# Reshaping a minibinder against the ATP synthase epsilon chain

The binder covers a stretch of β-sheet on the ATP synthase epsilon chain of Mycobacterium tuberculosis, where exposed hydrophobic side chains are bordered by loops and charged residues.

Target sequence: AELNVEIVAVDRNIWSGTAKFLFTRTTVGEIGILPRHIPLVAQLVDDAMVRVEREGEKDLRIAVDGGFLSVTEEGVSILAESAEFESEIDEAAAKQDSESDDPRIAARGRARLRAVGAID

The starting design, a helical minibinder of 74 residues: MDLRRIAKIMFQAERAERESRDEEEFVEKAREVVKKAKATAEELKEVARFNPGLLRILAASSDDPELKEFVRNQ

Backbone model:
Amino acid sequence: AELNVEIVAVDRNIWSGTAKFLFTRTTVGEIGILPRHIPLVAQLVDDAMVRVEREGEKDLRIAVDGGFLSVTEEGVSILAESAEFESEIDEAAAKQDSESDDPRIAARGRARLRAVGAID
Amino acid sequence: MDLRRIAKIMFQAERAERESRDEEEFVEKAREVVKKAKATAEELKEVARFNPGLLRILAASSDDPELKEFVRNQ
Repeated sequence: AELNVEIVAVDRNIWSGTAKFLFTRTTVGEIGILPRHIPLVAQLVDDAMVRVEREGEKDLRIAVDGGFLSVTEEGVSILAESAEFESEIDEAAAKQDSESDDPRIAARGRARLRAVGAID
Repeated sequence: MDLRRIAKIMFQAERAERESRDEEEFVEKAREVVKKAKATAEELKEVARFNPGLLRILAASSDDPELKEFVRNQ
């Protein structure tokens, strides 16, 4: 079975498709979503990365700024204020941001570092 | 239903919350969000489904009697 995934940001549609598994961190803990997962809604942490695992393809890794996750019978949807794929991220800039005195900028930096695999 | 419209409305309301000093100011700003988006009761219910903390503010910011009744029945 496969999981339907839709990830949208305010400025653009990020990705939609099918997946084996979606993993992220919410304000109440880490969560992994498999097909037929029970319904839920959750808020993502400020420095969240979303990992989408697909059959026969490289994992998608997406940095999310300001996210909400909903699981229904139709699948999983993520609404984000903004989001970036691993391939769109400048790692040096993300590292600089993660060291910022501004907590929102620092959190965004950490999310981007997680997406590129520089931190856990 | 258009998830990008839902996201836009929701995050504009969240920004209004962060920029407001009290509930009265938040309702006033949220009213502008609802008005400019021409948000329907169904869209506002969907925003509140993703973020339940917005339900009372969006209901207070809307002139739609259906949404106000929905809140009363929650």

Every structure and binding outcome here is computed rather than measured.

The binder's first helix lies across the target's Val8, Phe68 and Leu79, while its third helix reaches the target's Ser70 and Ser77. Each round mutates the best design so far and is judged against it. Mutations carry forward only where stated.

## Ile6→Met

Does Ile6→Met improve the fit with the target? No, predicted binding is far worse.

In helix 1, methionine meets the target's Leu79 as isoleucine does, but its neighbours suffer. Binder Leu3 loses target Leu79, and binder Arg4 trades target Val8 and Asn13 for added contact with Asp11. The longer side chain probably unsettles this end of the helix.

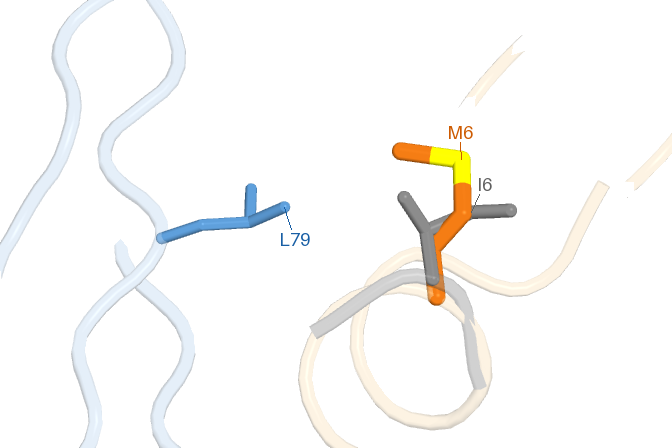
Ile6→Met beside target Leu79, with the old side chain gray, the new one orange and the target blue. Each close-up shows one of several predicted models, with close polar atoms joined by dashes; the text follows the consensus of the predictions, so the two can differ.

## Met10→Leu

Does the Met10→Leu variant bind more tightly than the best design so far? Yes, it is predicted to bind slightly more tightly, and the mutation is kept.

Midway along helix 1, methionine spans the target's Phe68 and Leu79, whereas leucine reaches only Phe68. Binder Phe50 and Asn51 also lose contacts, so the contacts do not explain the gain. Leucine's lower flexibility may help.

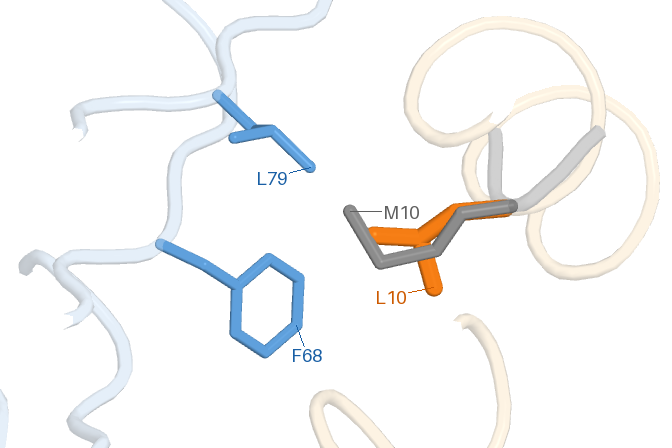
Met10→Leu beside target Phe68 and Leu79.

## Leu10→Ile + Arg49→Trp

Is Leu10→Ile + Arg49→Trp enhancing, neutral or detrimental for affinity? It is predicted to be detrimental.

Isoleucine still rests against the target's Phe68. In helix 3, tryptophan replaces arginine's hydrogen bond to target Ser70 with a nonpolar contact on target Val41. Either the bulky ring or isoleucine's branching close to the helix backbone could be responsible.

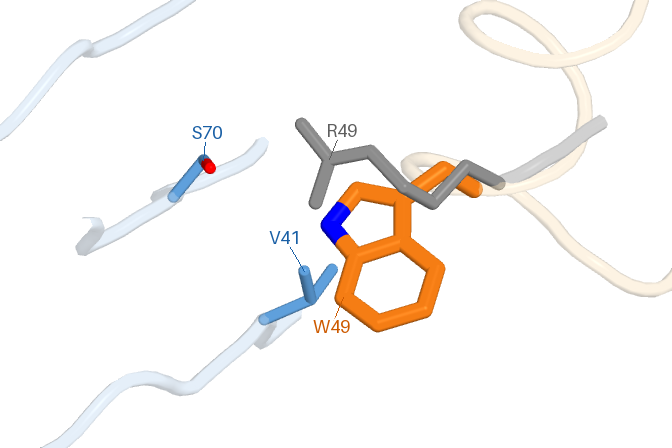
Arg49→Trp with target Val41 and Ser70.

## Phe11→Gln + Glu14→Val + Val47→Ile

Does Phe11→Gln + Glu14→Val + Val47→Ile leave the target held more firmly? No, the modelled hold is about as firm as before.

Binder Phe11, in helix 1, lies among the target's Val10, Gly66, Phe68, Leu79, Ala80 and Glu81. Glutamine keeps Val10 and Glu81 and hydrogen-bonds to the Gly66 backbone, perhaps offsetting the missing ring. Binder Val14 retains glutamate's contact with target Phe68, and binder position 47 stays off the interface.

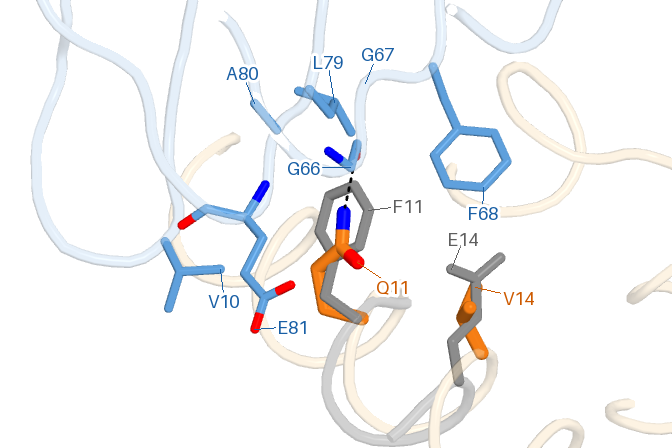
Phe11→Gln + Glu14→Val among target residues including Val10, Gly66, Phe68 and Glu81.

## Ile6→Val + Ser61→Ala

What would you expect from Ile6→Val + Ser61→Ala? Expect stronger binding, and both mutations carry forward.

The smaller valine still reaches target Leu79. Binder Phe50, Asn51 and Pro52 gain contact with target Ser77, Phe68 and Val41, respectively, suggesting that less bulk lets the binder settle more snugly. Position 61, in helix 4, has no lasting target contact, but alanine favors helices and may contribute.

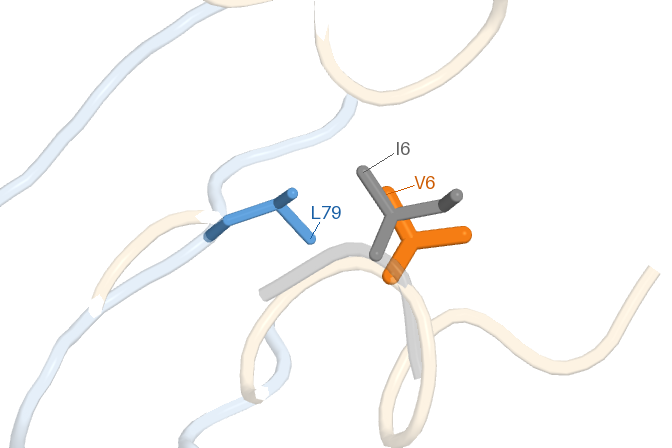
Ile6→Val next to target Leu79.

## Leu3→Tyr + Phe11→Asn

Does Leu3→Tyr + Phe11→Asn make the surfaces more complementary? No, computed binding worsens.

At the start of helix 1, tyrosine keeps target Val8 and Leu79 but loses target Glu6. Asparagine bonds to the target's Gly66 backbone but gives up the ring's hydrophobic contacts, including target Val10, which glutamine can reach. It may be too short, though tyrosine could share the blame.

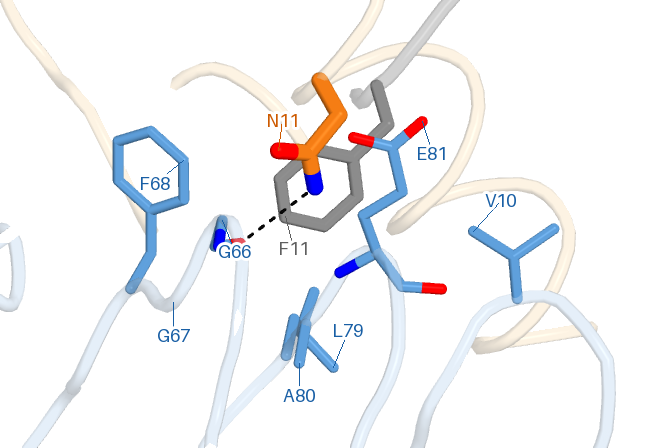
Phe11→Asn with target Val10, Gly66, Phe68, Glu81 and their neighbours.

## Glu14→Ile + Arg49→Thr

Is the Glu14→Ile + Arg49→Thr variant a tighter binder? No, predicted binding is essentially unchanged.

Isoleucine takes glutamate's place against target Phe68. Threonine only grazes target Val41, giving up arginine's hydrogen bond to target Ser70 and its contact with target Thr72. That bond appears dispensable, unless isoleucine is making up for it.

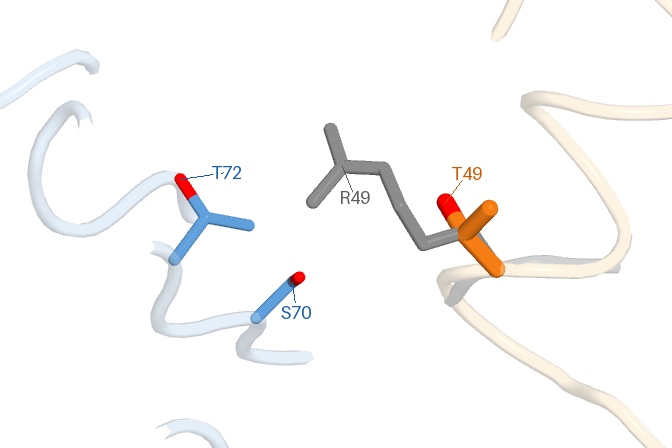
Arg49→Thr near target Ser70 and Thr72.

## Arg18→Glu + Phe50→Ser + Asn51→Trp

How would you classify Arg18→Glu + Phe50→Ser + Asn51→Trp: enhancing, neutral or detrimental? Its computed effect is strongly detrimental.

Binder Phe50, in helix 3, covers the target's Phe68, Ser70, Ser77 and Leu79, while serine hardly reaches the surface. Tryptophan takes over that patch from the adjoining loop, but binder Arg4 and Ala7 lose contacts, suggesting a shifted fit. Glutamate removes a like-charge pairing with target Arg104, yet any benefit is outweighed.

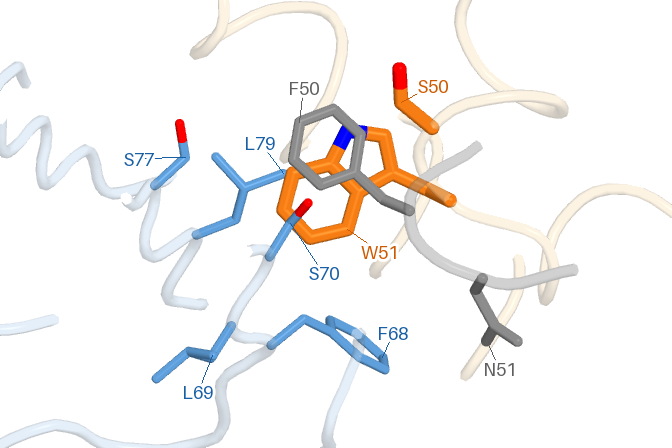
Phe50→Ser + Asn51→Trp near target Phe68, Ser70 and Leu79, with the old binder overlaid on the new pose.

## Ala48→Gly + Ala60→Arg

Is the target bound more firmly after Ala48→Gly + Ala60→Arg? Yes, slightly more firmly in the prediction, and both mutations are retained.

Neither position 48 in helix 3 nor position 60 in helix 4 consistently touches the target, before or after. The contacts elsewhere are unchanged and leave this small gain unexplained.

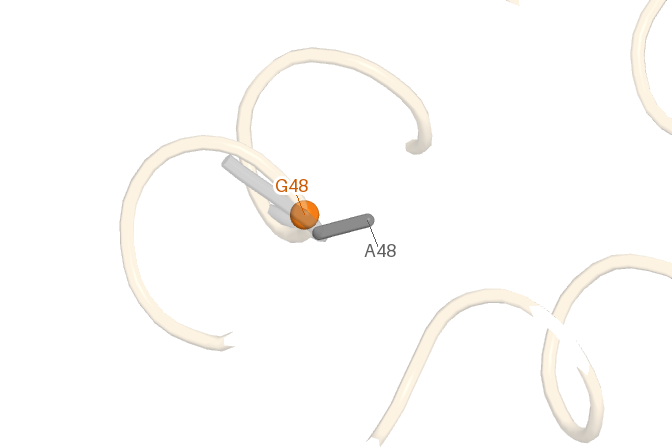
Ala48→Gly, with no target residue near enough to draw.

## Val6→Ile + Lys8→Trp

What should happen with Val6→Ile + Lys8→Trp? Weaker binding is expected.

Isoleucine presses against target Leu79, which valine now only brushes, and tryptophan replaces lysine against target Val10. Binder Phe50 loses target Ser77 and binder Asn51 loses target Phe68, contacts that arrive with Ile6→Val + Ser61→Ala. This fits a preference for a small residue at position 6, although tryptophan may also matter.

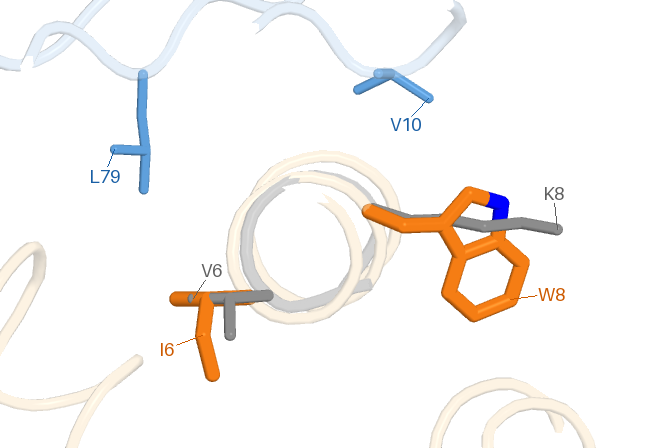
Val6→Ile + Lys8→Trp beside target Val10 and Leu79.

## Lys8→Leu + Phe11→Glu

Does Lys8→Leu + Phe11→Glu improve the interface? No, modelled binding worsens sharply.

Leucine preserves the contact with target Val10. Glutamate abandons the target's Phe68 and Leu79 and puts a negative charge beside its Glu81, while binder Arg4 loses its bond to the target's Val10 backbone. Repulsion combined with lost hydrophobic contact is the likely cause.

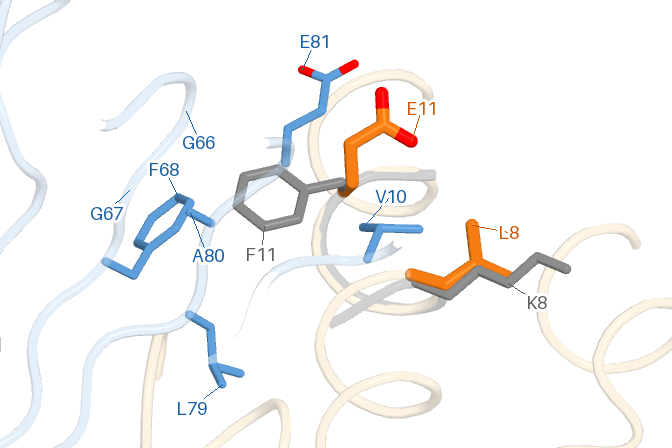
Lys8→Leu + Phe11→Glu with target residues including Val10, Phe68, Leu79 and Glu81.

## Arg4→Met + Lys8→Trp

Does the Arg4→Met + Lys8→Trp variant grip more tightly than the best design so far? No, its predicted binding is far weaker.

Early in helix 1, arginine hydrogen-bonds to the backbone of the target's loop residues Val10 and Asp11. Methionine lies along the same stretch but has no side-chain donor, which plausibly explains much of the loss. Tryptophan only skims target Val10 and may add to it.

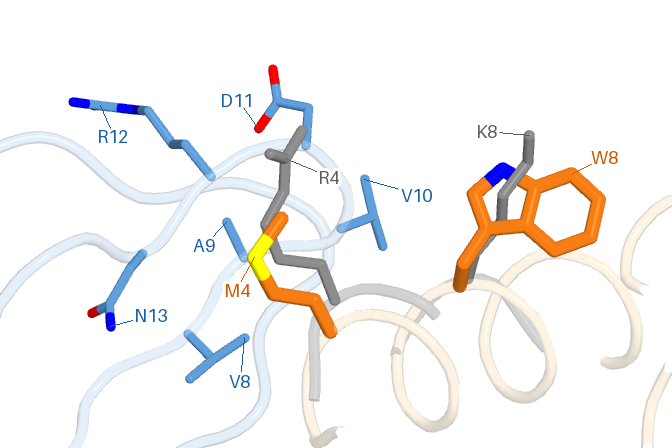
Arg4→Met + Lys8→Trp along the target segment from Val8 to Asn13.

## Val6→Arg + Ala7→Lys + Arg49→Asn

Is the effect of Val6→Arg + Ala7→Lys + Arg49→Asn enhancing, neutral or detrimental? It is predicted to be severely detrimental.

The binder cannot be placed reliably, so its new contacts are unknown. Beforehand, binder Val6 and Ala7 face target Leu79, and binder Arg49 bonds to target Ser70. Long, charged side chains probably suit the close hydrophobic space around Leu79 poorly.

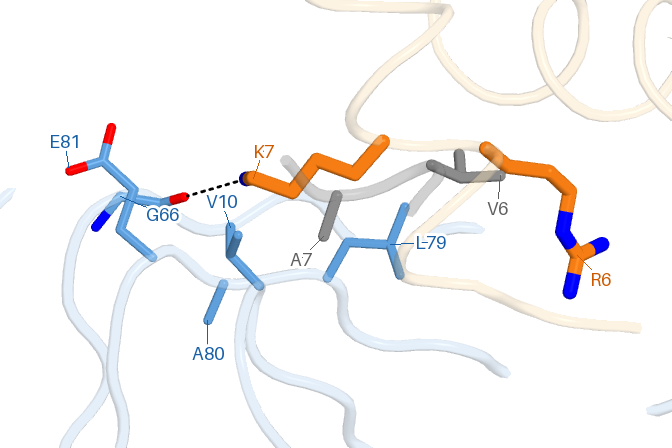
Val6→Arg + Ala7→Lys with target residues including Val10, Leu79 and Glu81.

## Leu3→Phe + Val6→Leu

Might Leu3→Phe + Val6→Leu hold the target more firmly? No, the computed hold is much less firm.

Phenylalanine keeps the target's Glu6, Val8 and Leu79, and the new leucine leans on Leu79 too. However, binder Ala7 loses target Val10 and Leu79, and binder Arg4 loses target Val8. The added bulk, although hydrophobic, seems to prop helix 1 away from the sheet.

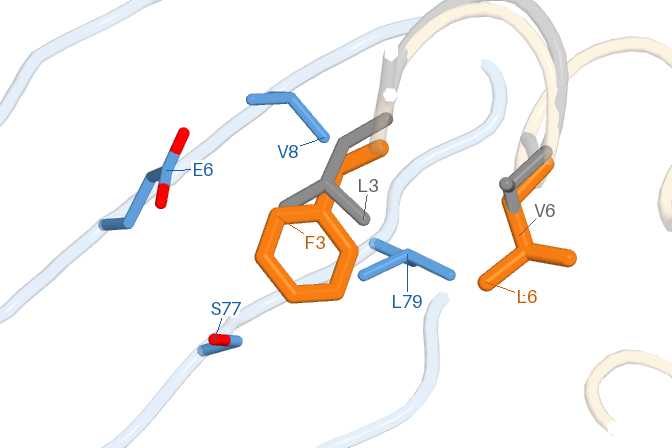
Leu3→Phe + Val6→Leu with target Glu6, Val8, Ser77 and Leu79.

## Arg4→Gln + Phe11→Gln

What would you anticipate from Arg4→Gln + Phe11→Gln? Expect roughly unchanged binding.

Binder Gln4 keeps arginine's contacts with the target's Val8, Arg12 and Asn13 and the bond to its Val10 backbone, losing the bond to Asp11. Binder Gln11 again bonds to the backbone of target Gly66, while binder Leu10 gains target Leu79. Glutamine's reach and hydrogen bonding may make it an adequate substitute at both sites.

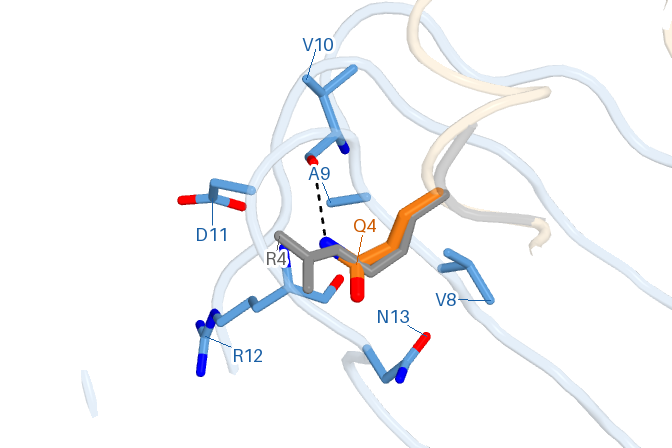
Arg4→Gln beside target residues Val8 through Asn13.

## Ala7→Ile + Leu10→Tyr + Phe11→Arg

Does Ala7→Ile + Leu10→Tyr + Phe11→Arg give a closer match to the target? No, predicted binding is much worse.

No dependable arrangement of the complex emerges. The replaced helix 1 residues together cover the target's Val10, Phe68 and Leu79, so extra bulk and charge may disrupt the hydrophobic centre. No single mutation can be blamed.

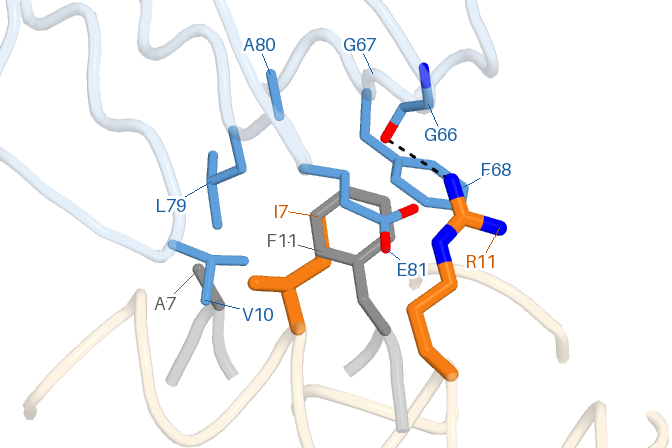
Ala7→Ile + Phe11→Arg with target Val10, Phe68, Leu79 and nearby residues.

## Glu14→Val + Ala37→Glu + Ile57→Thr

Does the Glu14→Val + Ala37→Glu + Ile57→Thr variant bind more tightly? Yes, modelled binding is slightly tighter, and all three mutations are kept.

Valine gives target Phe68 a nonpolar neighbour in place of a charged one. Binder Leu10 gains target Leu79, while binder Arg49 loses a hydrogen bond to target Ser70. Positions 37 and 57, in helices 2 and 4, lie off the interface but may contribute, since the earlier combinations with valine or isoleucine at position 14 are neutral.

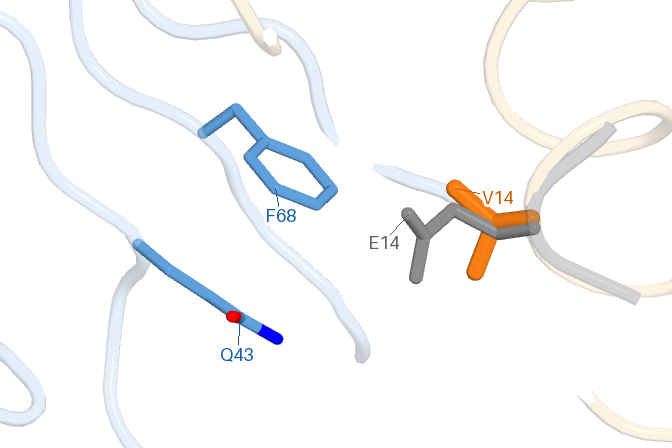
Glu14→Val near target Gln43 and Phe68.

## Arg4→Phe + Ala7→Gln + Val14→Tyr

Would you call Arg4→Phe + Ala7→Gln + Val14→Tyr enhancing, neutral or detrimental? It is strongly detrimental to predicted affinity.

Phenylalanine keeps arginine's neighbours but cannot bond to the backbone of target Val10 and Asp11. Glutamine adds a hydrogen bond to the target's Ala80 backbone and tyrosine adds one to its Gln43, yet binder Leu10 loses target Leu79. The lost loop bonds and possible crowding appear to outweigh these additions.

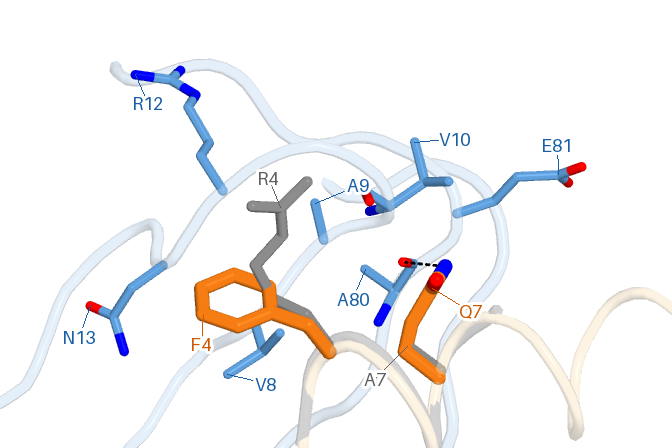
Arg4→Phe + Ala7→Gln with target residues including Val8, Val10, Arg12 and Ala80.

## Lys8→Ile + Phe11→His + Val14→Met

Does Lys8→Ile + Phe11→His + Val14→Met secure the target more firmly? No, far less firmly according to the prediction.

Isoleucine meets target Val10, and methionine stays on target Phe68. Histidine bonds to the backbone of the target's Gly66 and Glu81 but leaves its Phe68 and Leu79. Glutamine leaves those too and is tolerated, so losses elsewhere may matter more: binder Leu3 parts from target Glu6, and binder Arg4 from target Val8 and Asn13.

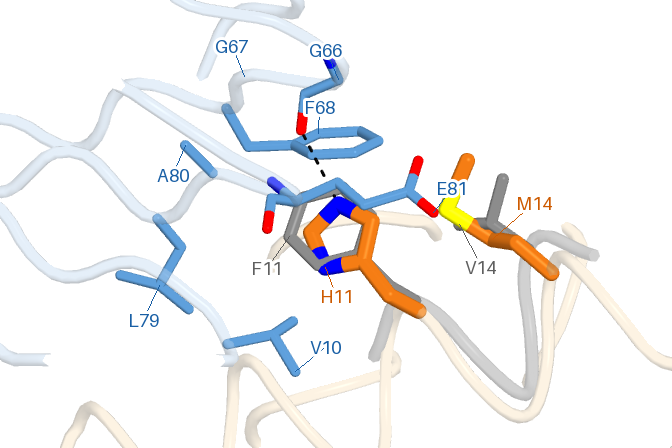
Phe11→His + Val14→Met among target residues including Gly66, Phe68, Leu79 and Glu81.

## What this target wants from a binder

The best design overall combines Ile6→Val + Met10→Leu + Glu14→Val + Ala37→Glu + Ala48→Gly + Ile57→Thr + Ala60→Arg + Ser61→Ala. It is predicted to bind far better than the start, with a confidently modelled interface.

Its sequence: MDLRRVAKILFQAVRAERESRDEEEFVEKAREVVKKEKATAEELKEVGRFNPGLLRTLARASDDPELKEFVRNQ

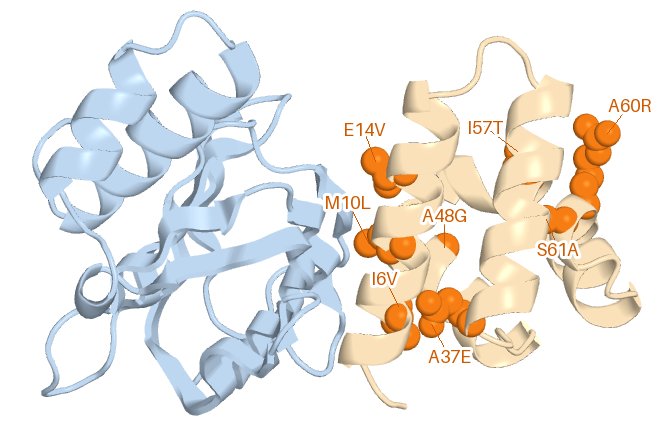
The final complex, with the target pale blue, the binder pale orange and side chains that differ from the start as orange spheres.

The predictions favor close hydrophobic cover over the target's Val8, Val10, Phe68 and Leu79. Binder Leu3, Leu10, Phe11, Val14 and Phe50 supply it, while small residues at positions 6 and 7, valine and alanine, seem to let helix 1 lie close.

At binder position 4, they favor a side chain that can hydrogen-bond to the target's loop backbone, either arginine or glutamine. Position 11 accepts phenylalanine or glutamine, whereas variants carrying asparagine, histidine, glutamate or arginine there fare worse. The bond from binder Arg49 to target Ser70 appears optional.

Most of these preferences are inferred from combined mutations. With that caution, the predictions argue against extra bulk at binder positions 3, 6 and 7, a nonpolar residue at position 4, a negative charge facing target Glu81, and moving the binder's aromatic side chain from position 50 to 51.